The target is a plasmid stabilization protein from Hyphomicrobiales, possibly a single domain of it.

Target sequence: MTYRVTRRPRARKDLVALWSLIAADNETAADGVLDRIEGILRMLGEHPEAGRNRDEVSAGLRSFPVGNSVLFYRLQSDRLILVRVLSYGQDIEGAAFQ

Starting minibinder: QKLSESARAVIERLLEAIENPDVDVGDVLLELYPGKSNDPAVKQAKKIFALYLRLKQEIENAGSLSEEQREAARDKRKSYADQLREILEKNQ

Backbone model:
Amino acid sequence: MTYRVTRRPRARKDLVALWSLIAADNETAADGVLDRIEGILRMLGEHPEAGRNRDEVSAGLRSFPVGNSVLFYRLQSDRLILVRVLSYGQDIEGAAFQ
Amino acid sequence: QKLSESARAVIERLLEAIENPDVDVGDVLLELYPGKSNDPAVKQAKKIFALYLRLKQEIENAGSLSEEQREAARDKRKSYADQLREILEKNQ
């Protein structure tokens, strides 16, 4: 079963913020980071079990690391829903995962 | 040095996103991201756009801004838009 990838509004804002932080200094590297994230999301749509269970943070939450970031997602019906994209060291307990 | 039609369209779209409050900048970024370009003008325009996005996020994350801070933010936004416009003019 292949899950269709979608992105919550806050995850879209996280992606924009991540890109903007890098692109000011290195536009090519910023595009590369988004490329890598998209590739991982496609892989997770085919293998949603590859992400780590994060029920201790929020029920049903899963995570997968990409470079210096961590993708947080949920599975619902036939959808993989990207909830957040956080950098390593960000306060996960203070973050919203809606 | 003359811009291709596609490169010009990208830069004009970024300028529109800065100047038109009805344009969702995240939609613009995600729309334009797959159309990678080695054109130095497009790369420079995307760097300027990144600075604008950081400014916008800082404003959104701030609880409130003083009158002086709001004026400085408007001046920076105008400067970023002017820089994009200059790229379009220089590369007609």
């Amino acid at each position: 079963m292949t899950y269709r990838v979608t992105r919550r509004p806050r995850a879209r804002k996280d992606l924009v913020a991540l890109w903007s932080l890098i692109a000011a200094d290195n536009e090519t590297a910023a595009d590369g980071v988004l490329d890598r994230i998209e590739g991982i999301l496609r892989m997770l749509g085919e293998h949603p079990e590859a992400g780590r269970n994060r029920d201790e943070v929020s029920a049903g939450l899963r995570s997968f690391p990409v470079g210096n970031s961590v993708l947080f997602y949920r599975l619902q019906s036939d959808r993989l829903i990207l909830v957040r994209v956080l950098s390593y060291g960000q306060d996960i307990e203070g973050a919203a995962f809606q | 040095q003359k811009l291709s039609e596609s490169a010009r369209a990208v830069i004009e779209r970024l300028l529109e996103a800065i100047e038109n409050p009805d344009v969702d900048v995240g939609d613009v970024l995600l729309e334009l991201y797959p159309g990678k370009s080695n054109d130095p003008a497009v790369k420079q325009a995307k760097k300027i756009f990144a600075l604008y996005l950081r400014l916008k996020q800082e404003i959104e994350n701030a609880g409130s801004l003083s009158e002086e801070q709001r004026e400085a933010a408007r001046d920076k936004r105008k400067s970023y838009a002017d820089q994009l416009r200059e790229i379009l003019e220089k590369n007609q």

All structures and outcomes here are computational predictions, not the results of an assay.

The first candidate combines A50R and R54K and seems to hurt predicted binding severely relative to the template, the best design so far and initially the starting binder. In binder helix 3, Ala50 sits against target Trp19, Ser20, Ala23 and Ala24, and Arg54 rests on target Ser20. The candidate has no reliable bound structure. Arginine may be too large for the space around Ala50, but the two mutations cannot be judged separately.

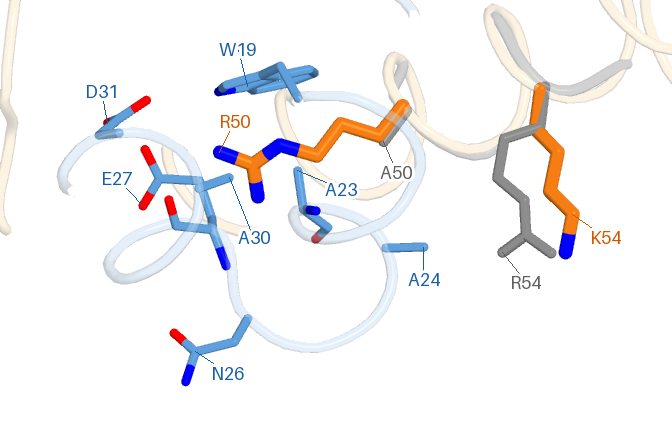
A50R and R54K are overlaid on the earlier pose near target Trp19, Ala23, Ala24 and Glu27, with old side chains gray, new ones orange and target residues blue. Dashes in these pictures mark polar contacts in a single prediction; only those that persist from model to model count as bonds in the text.

With G26V and K43R together, predicted binding deteriorates. Gly26, in binder helix 2, only grazes target Arg12 and Val16, whereas valine packs against both. In helix 3, Lys43 hydrogen-bonds to target Thr28, but arginine loses that bond and merely brushes target Glu27. The lost bond could outweigh the added packing, or the branched valine could fit its helix poorly.

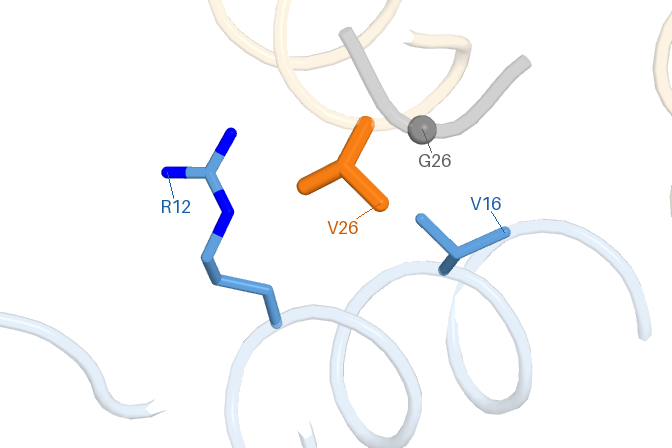
G26V is shown with target Arg12 and Val16.

The L53P change seems to do great harm in the prediction. Leu53, in binder helix 3, covers target Val16, Trp19 and Ser20, and with proline no dependable complex emerges. Proline lacks the backbone amide hydrogen that a helix needs, so it probably distorts helix 3 as well as removing a hydrophobic contact.

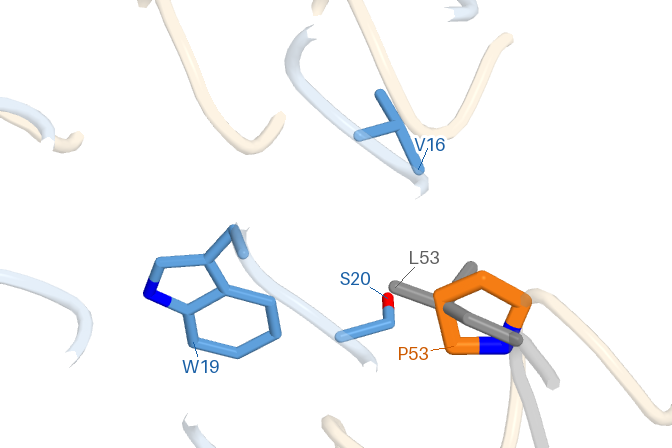
L53P is shown with target Val16, Trp19 and Ser20.

At the same position, L53W is predicted to weaken binding. Tryptophan retains leucine's contacts with target Val16 and Ser20 but not with Trp19, and binder Tyr33 loses its hydrogen bond to the backbone of target Leu34. The site appears to suit a medium-sized aliphatic side chain better than a large, rigid ring.

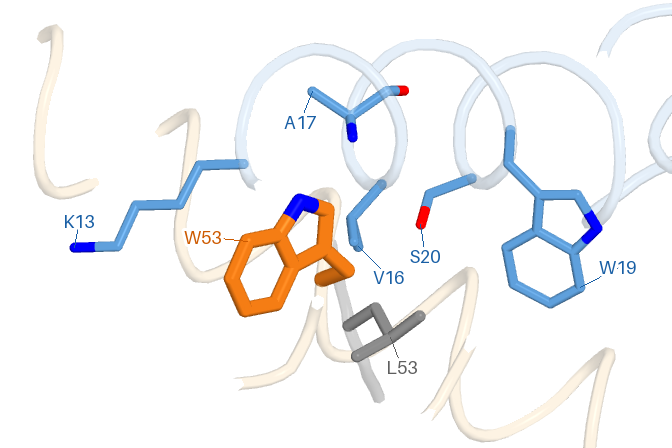
L53W is shown with target Val16, Trp19 and Ser20.

For L30T with R54T, predicted binding falls sharply. In the template, Leu30 of binder helix 2 lies against target Arg12, and Arg54 against target Ser20. The candidate cannot be placed on the target with confidence. Threonine is short and branches close to the backbone, so it could reduce both reach and helix stability at either position.

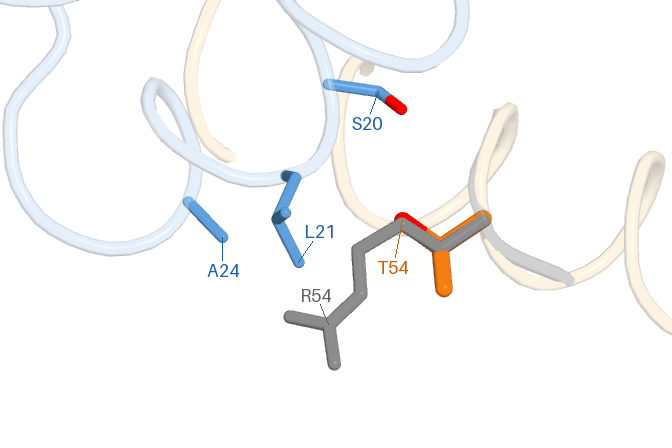
R54T is overlaid on the earlier pose beside target Ser20, Leu21 and Ala24.

The L30A and K47G pair seems to be very damaging to modelled binding. It trims the side chain that meets target Arg12 and removes the one in binder helix 3 that meets target Glu27, leaving the pose uncertain. Both large losses involving position 30 shorten the leucine, which suggests that its bulk matters. Each includes a second mutation, however, and glycine could itself loosen helix 3.

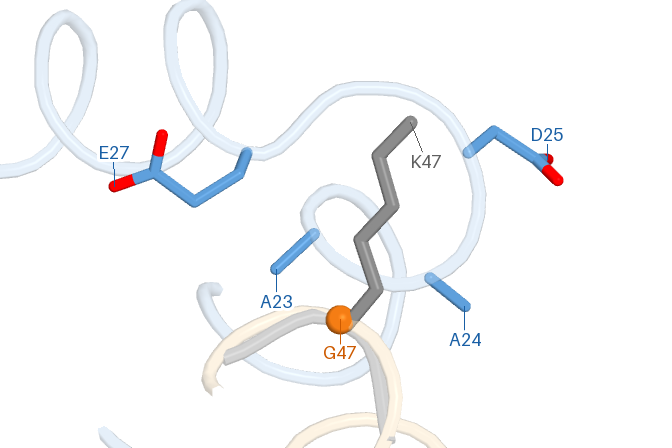
K47G is overlaid on the earlier pose beside target Ala23, Ala24, Asp25 and Glu27.

K46Y is expected to impair binding severely. Lys46, in binder helix 3, packs against target Trp19 and Glu27 and forms salt bridges with Glu27 and Asp31. Tyrosine yields no credible bound arrangement. Lysine probably suits this site because it offers both a flexible hydrocarbon chain for the tryptophan and a positive tip for the acidic residues, a combination tyrosine cannot supply.

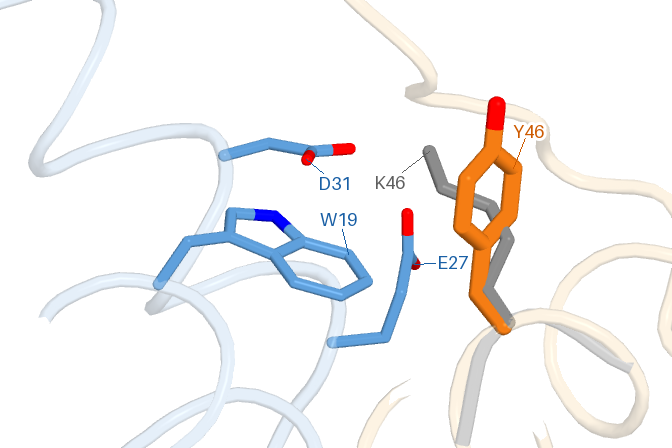
K46Y is overlaid on the earlier pose beside target Trp19, Glu27 and Asp31.

With Q57K, predicted binding declines. Glutamine and lysine at this position in binder helix 3 both rest on target Ala17, so the contacts do not explain the result. The added positive charge may be unwelcome on a target helix that also carries Arg12 and Lys13.

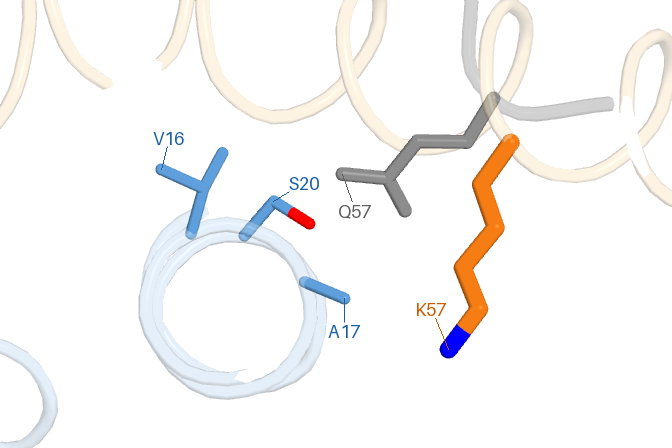
Q57K is shown with target Val16, Ala17 and Ser20.

The K43Y and Q57L changes together seem to hurt predicted binding. The binder adopts a different pose, with Tyr43 against target His47 and Leu57 against target Pro65, in place of the contacts with target Thr28 and Ala17. Replacing two polar residues with more hydrophobic ones may encourage this alternative placement, although neither mutation is isolated.

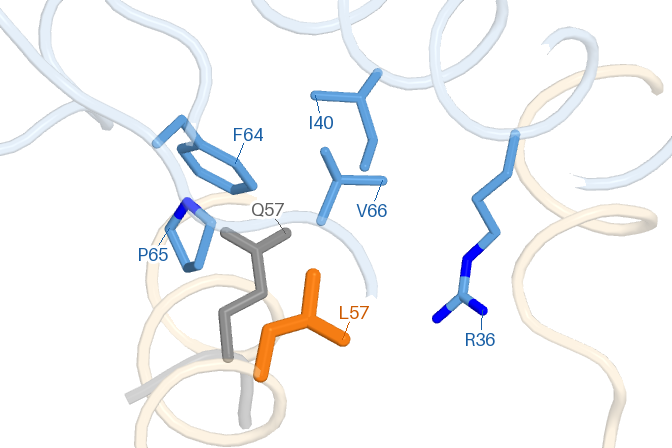
Q57L is shown near target Ile40, Phe64, Pro65 and Val66, with the old binder overlaid on the new pose.

D27G is predicted to reduce binding. Asp27, in binder helix 2, forms a salt bridge with target Arg12, which glycine hardly reaches. The salt bridge between binder Lys36 and target Asp35 also disappears. The loss plausibly reflects the missing negative charge, perhaps compounded by a more flexible helix.

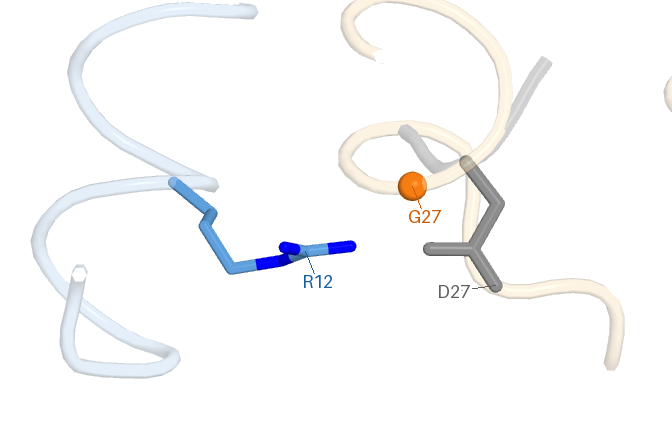
D27G is shown with target Arg12.

With R54Q, predicted binding improves. Glutamine preserves the packing of Arg54 against target Ser20 and adds a hydrogen bond to that residue's backbone. A neutral amide of intermediate length appears well matched to this uncharged patch. The earlier lysine and threonine came with other mutations, so they offer no clean comparison. R54Q enters the template.

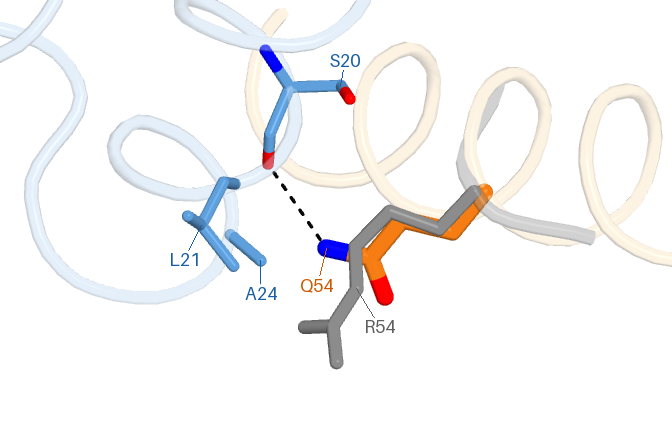
R54Q is shown with target Ser20, Leu21 and Ala24.

The L29F change seems to hurt greatly, with much weaker binding predicted. Leu29, in binder helix 2, fits against target Val16, Trp19 and Leu34. Phenylalanine keeps the latter two contacts but loses Val16, and binder Ala50 separates from target Ala24. The ring probably fits this hydrophobic patch poorly and shifts the neighboring binder helix.

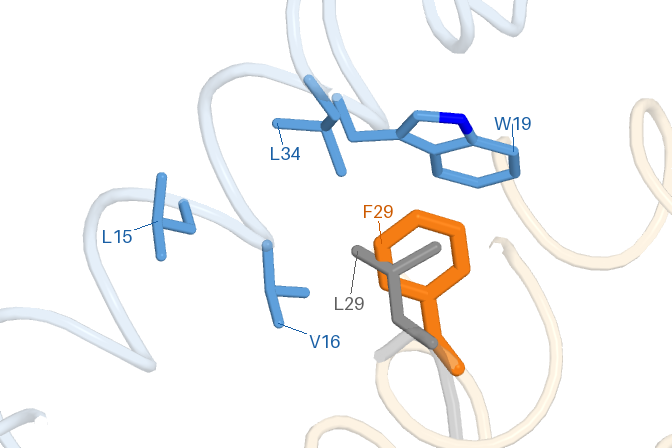
L29F is shown with target Leu15, Val16, Trp19 and Leu34.

L32I with K56R seems to help predicted binding. Neither position, in binder helices 2 and 3 respectively, touches the target consistently before or after mutation. Elsewhere, binder Lys36 gains packing against target Asp35, while binder Tyr33 loses its hydrogen bonds to Asp35 and to the backbone of target Leu34 and Asp35. These contacts do not readily explain the gain, which may be indirect and cannot be assigned to either mutation. Both join R54Q in the template.

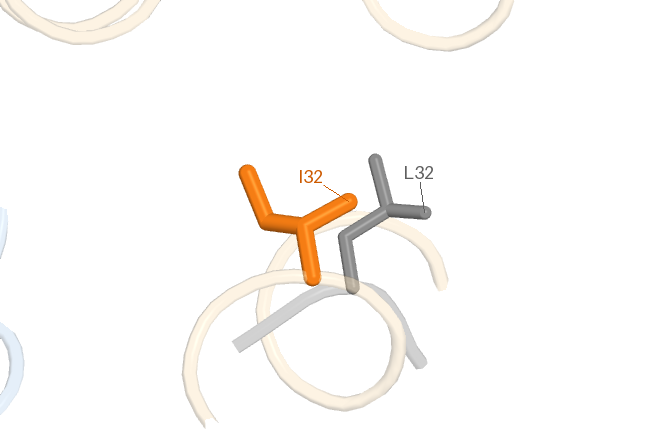
L32I is shown with no target residue close enough to be drawn.

For Y33H, predicted binding deteriorates relative to the updated template. Tyr33, in binder helix 2, packs against target Asp31, Leu34 and Asp35. Histidine keeps the first two contacts and hydrogen-bonds to Asp35, but neither it nor binder Lys36 packs against that aspartate any longer. The larger ring's surface coverage appears to be worth more than the new bond.

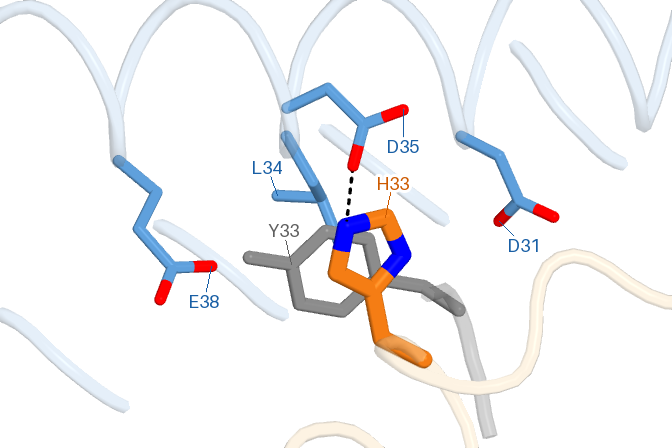
Y33H is shown with target Asp31, Leu34, Asp35 and Glu38.

The I18V and Y33H combination also seems to hurt in the prediction. Position 18, in binder helix 1, has no persistent target contact as either residue. His33 now hydrogen-bonds to both target Asp31 and Asp35, yet the same packing against Asp35 is lost. Since Y33H is unfavorable alone, it could account for the decline without any contribution from I18V.

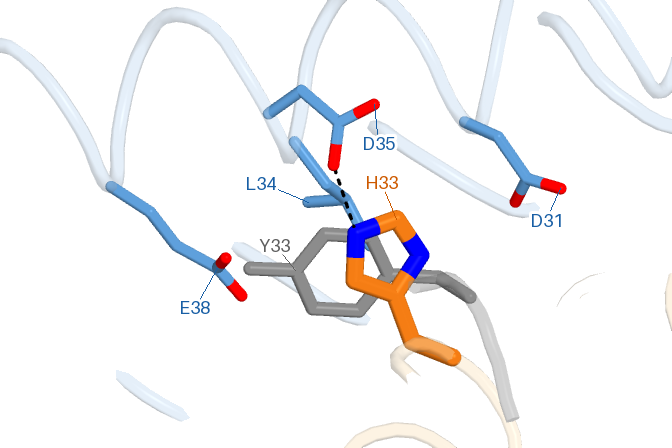
Y33H, from the candidate that also carries I18V, is shown with target Asp31, Leu34, Asp35 and Glu38.

K47R seems to matter little for predicted binding. In the current template, Lys47 of binder helix 3 lies against target Ala24, whereas arginine forms a salt bridge with target Glu27. Exchanging a small packing contact for a charge pair that is probably exposed to water may bring little net benefit. The template keeps lysine.

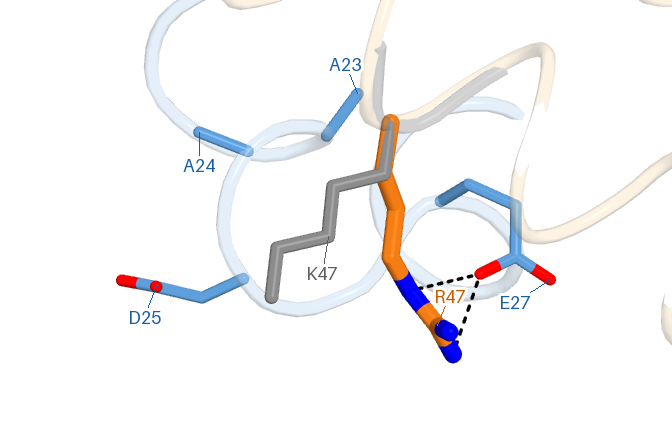
K47R is shown with target Ala23, Ala24, Asp25 and Glu27.

With G26A, predicted binding strengthens. Alanine turns glycine's marginal contact with target Arg12 into steady packing, and it generally stabilizes helices better than glycine does. Valine also added packing here in an earlier candidate, whose decline could stem from its branched shape or from the accompanying K43R. G26A is carried forward.

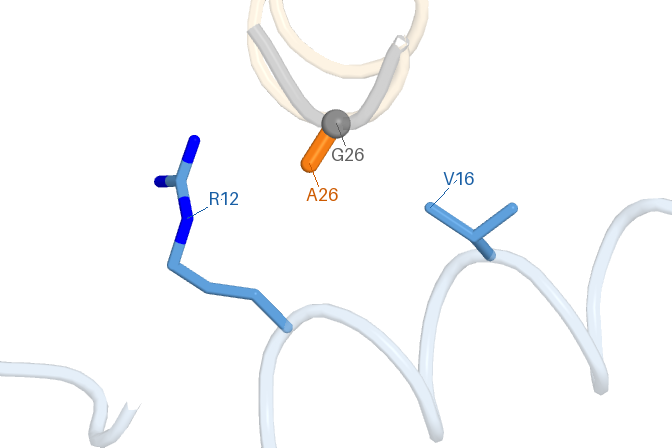
G26A is shown with target Arg12 and Val16.

The K43L and K47E changes together seem to hurt modelled binding. Leu43 rests on target Glu27, as Lys43 does in this template. Glu47 packs against target Ala24, where Lys47 only skims Ala23, Ala24, Asp25 and Glu27. Packing is therefore maintained, and charge is the likelier cause: two positive charges are removed and a negative one is added beside an acidic stretch of the target. The individual contributions remain unresolved.

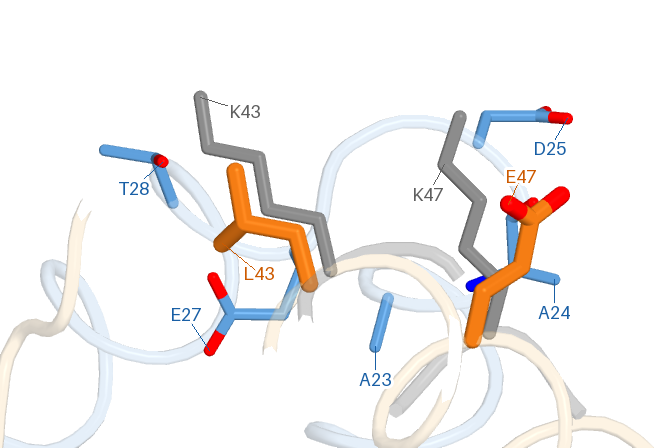
K47E and K43L are shown with target Ala24, Asp25, Glu27 and Thr28.

The best design overall carries G26A, L32I, R54Q and K56R. It is predicted to bind far better than the starting binder, and its interface is modelled with confidence.

Final minibinder: QKLSESARAVIERLLEAIENPDVDVADVLLEIYPGKSNDPAVKQAKKIFALYLQLRQEIENAGSLSEEQREAARDKRKSYADQLREILEKNQ

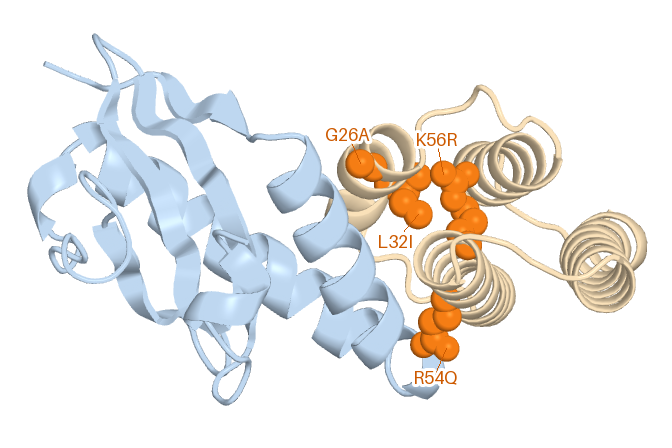
The whole final complex is shown with the target pale blue, the binder pale orange and the side chains that differ from the start as orange spheres.

The predictions favor a binder that covers the hydrophobic patch of target Val16, Trp19 and Leu34 with closely fitting side chains. Leucine is preferred at binder positions 29 and 53, where larger aromatic rings lose contacts and, at 53, proline is especially damaging. Binder Phe49 adds packing against target Trp19, and the small Ala50 lies against target Ser20, Ala23 and Ala24. Alanine at 50 and leucine at 30 appear worth retaining, although that evidence comes only from paired mutations.

Around this patch, the predictions favor complementary charges. Binder Asp24, Asp27 and Glu60 pair with the basic target residues Arg12 and Lys13. Toward the acidic side, binder Lys46 pairs with target Asp31 while packing against Trp19 and Glu27, and binder Lys36 pairs with target Asp35. Removing the charge at 27 or 46 is disfavored, as is changing 43 and 47 together to leucine and glutamate. Position 47 accepts lysine or arginine about equally.

At the remaining sites, the predictions favor neutral glutamines at binder positions 54 and 57, both of which hydrogen-bond to target Ser20 in the final design. They prefer alanine to glycine at 26, and tyrosine to histidine at 33 even though histidine adds hydrogen bonds. Ile32 and Arg56 are favored as a pair despite having no steady contact with the target.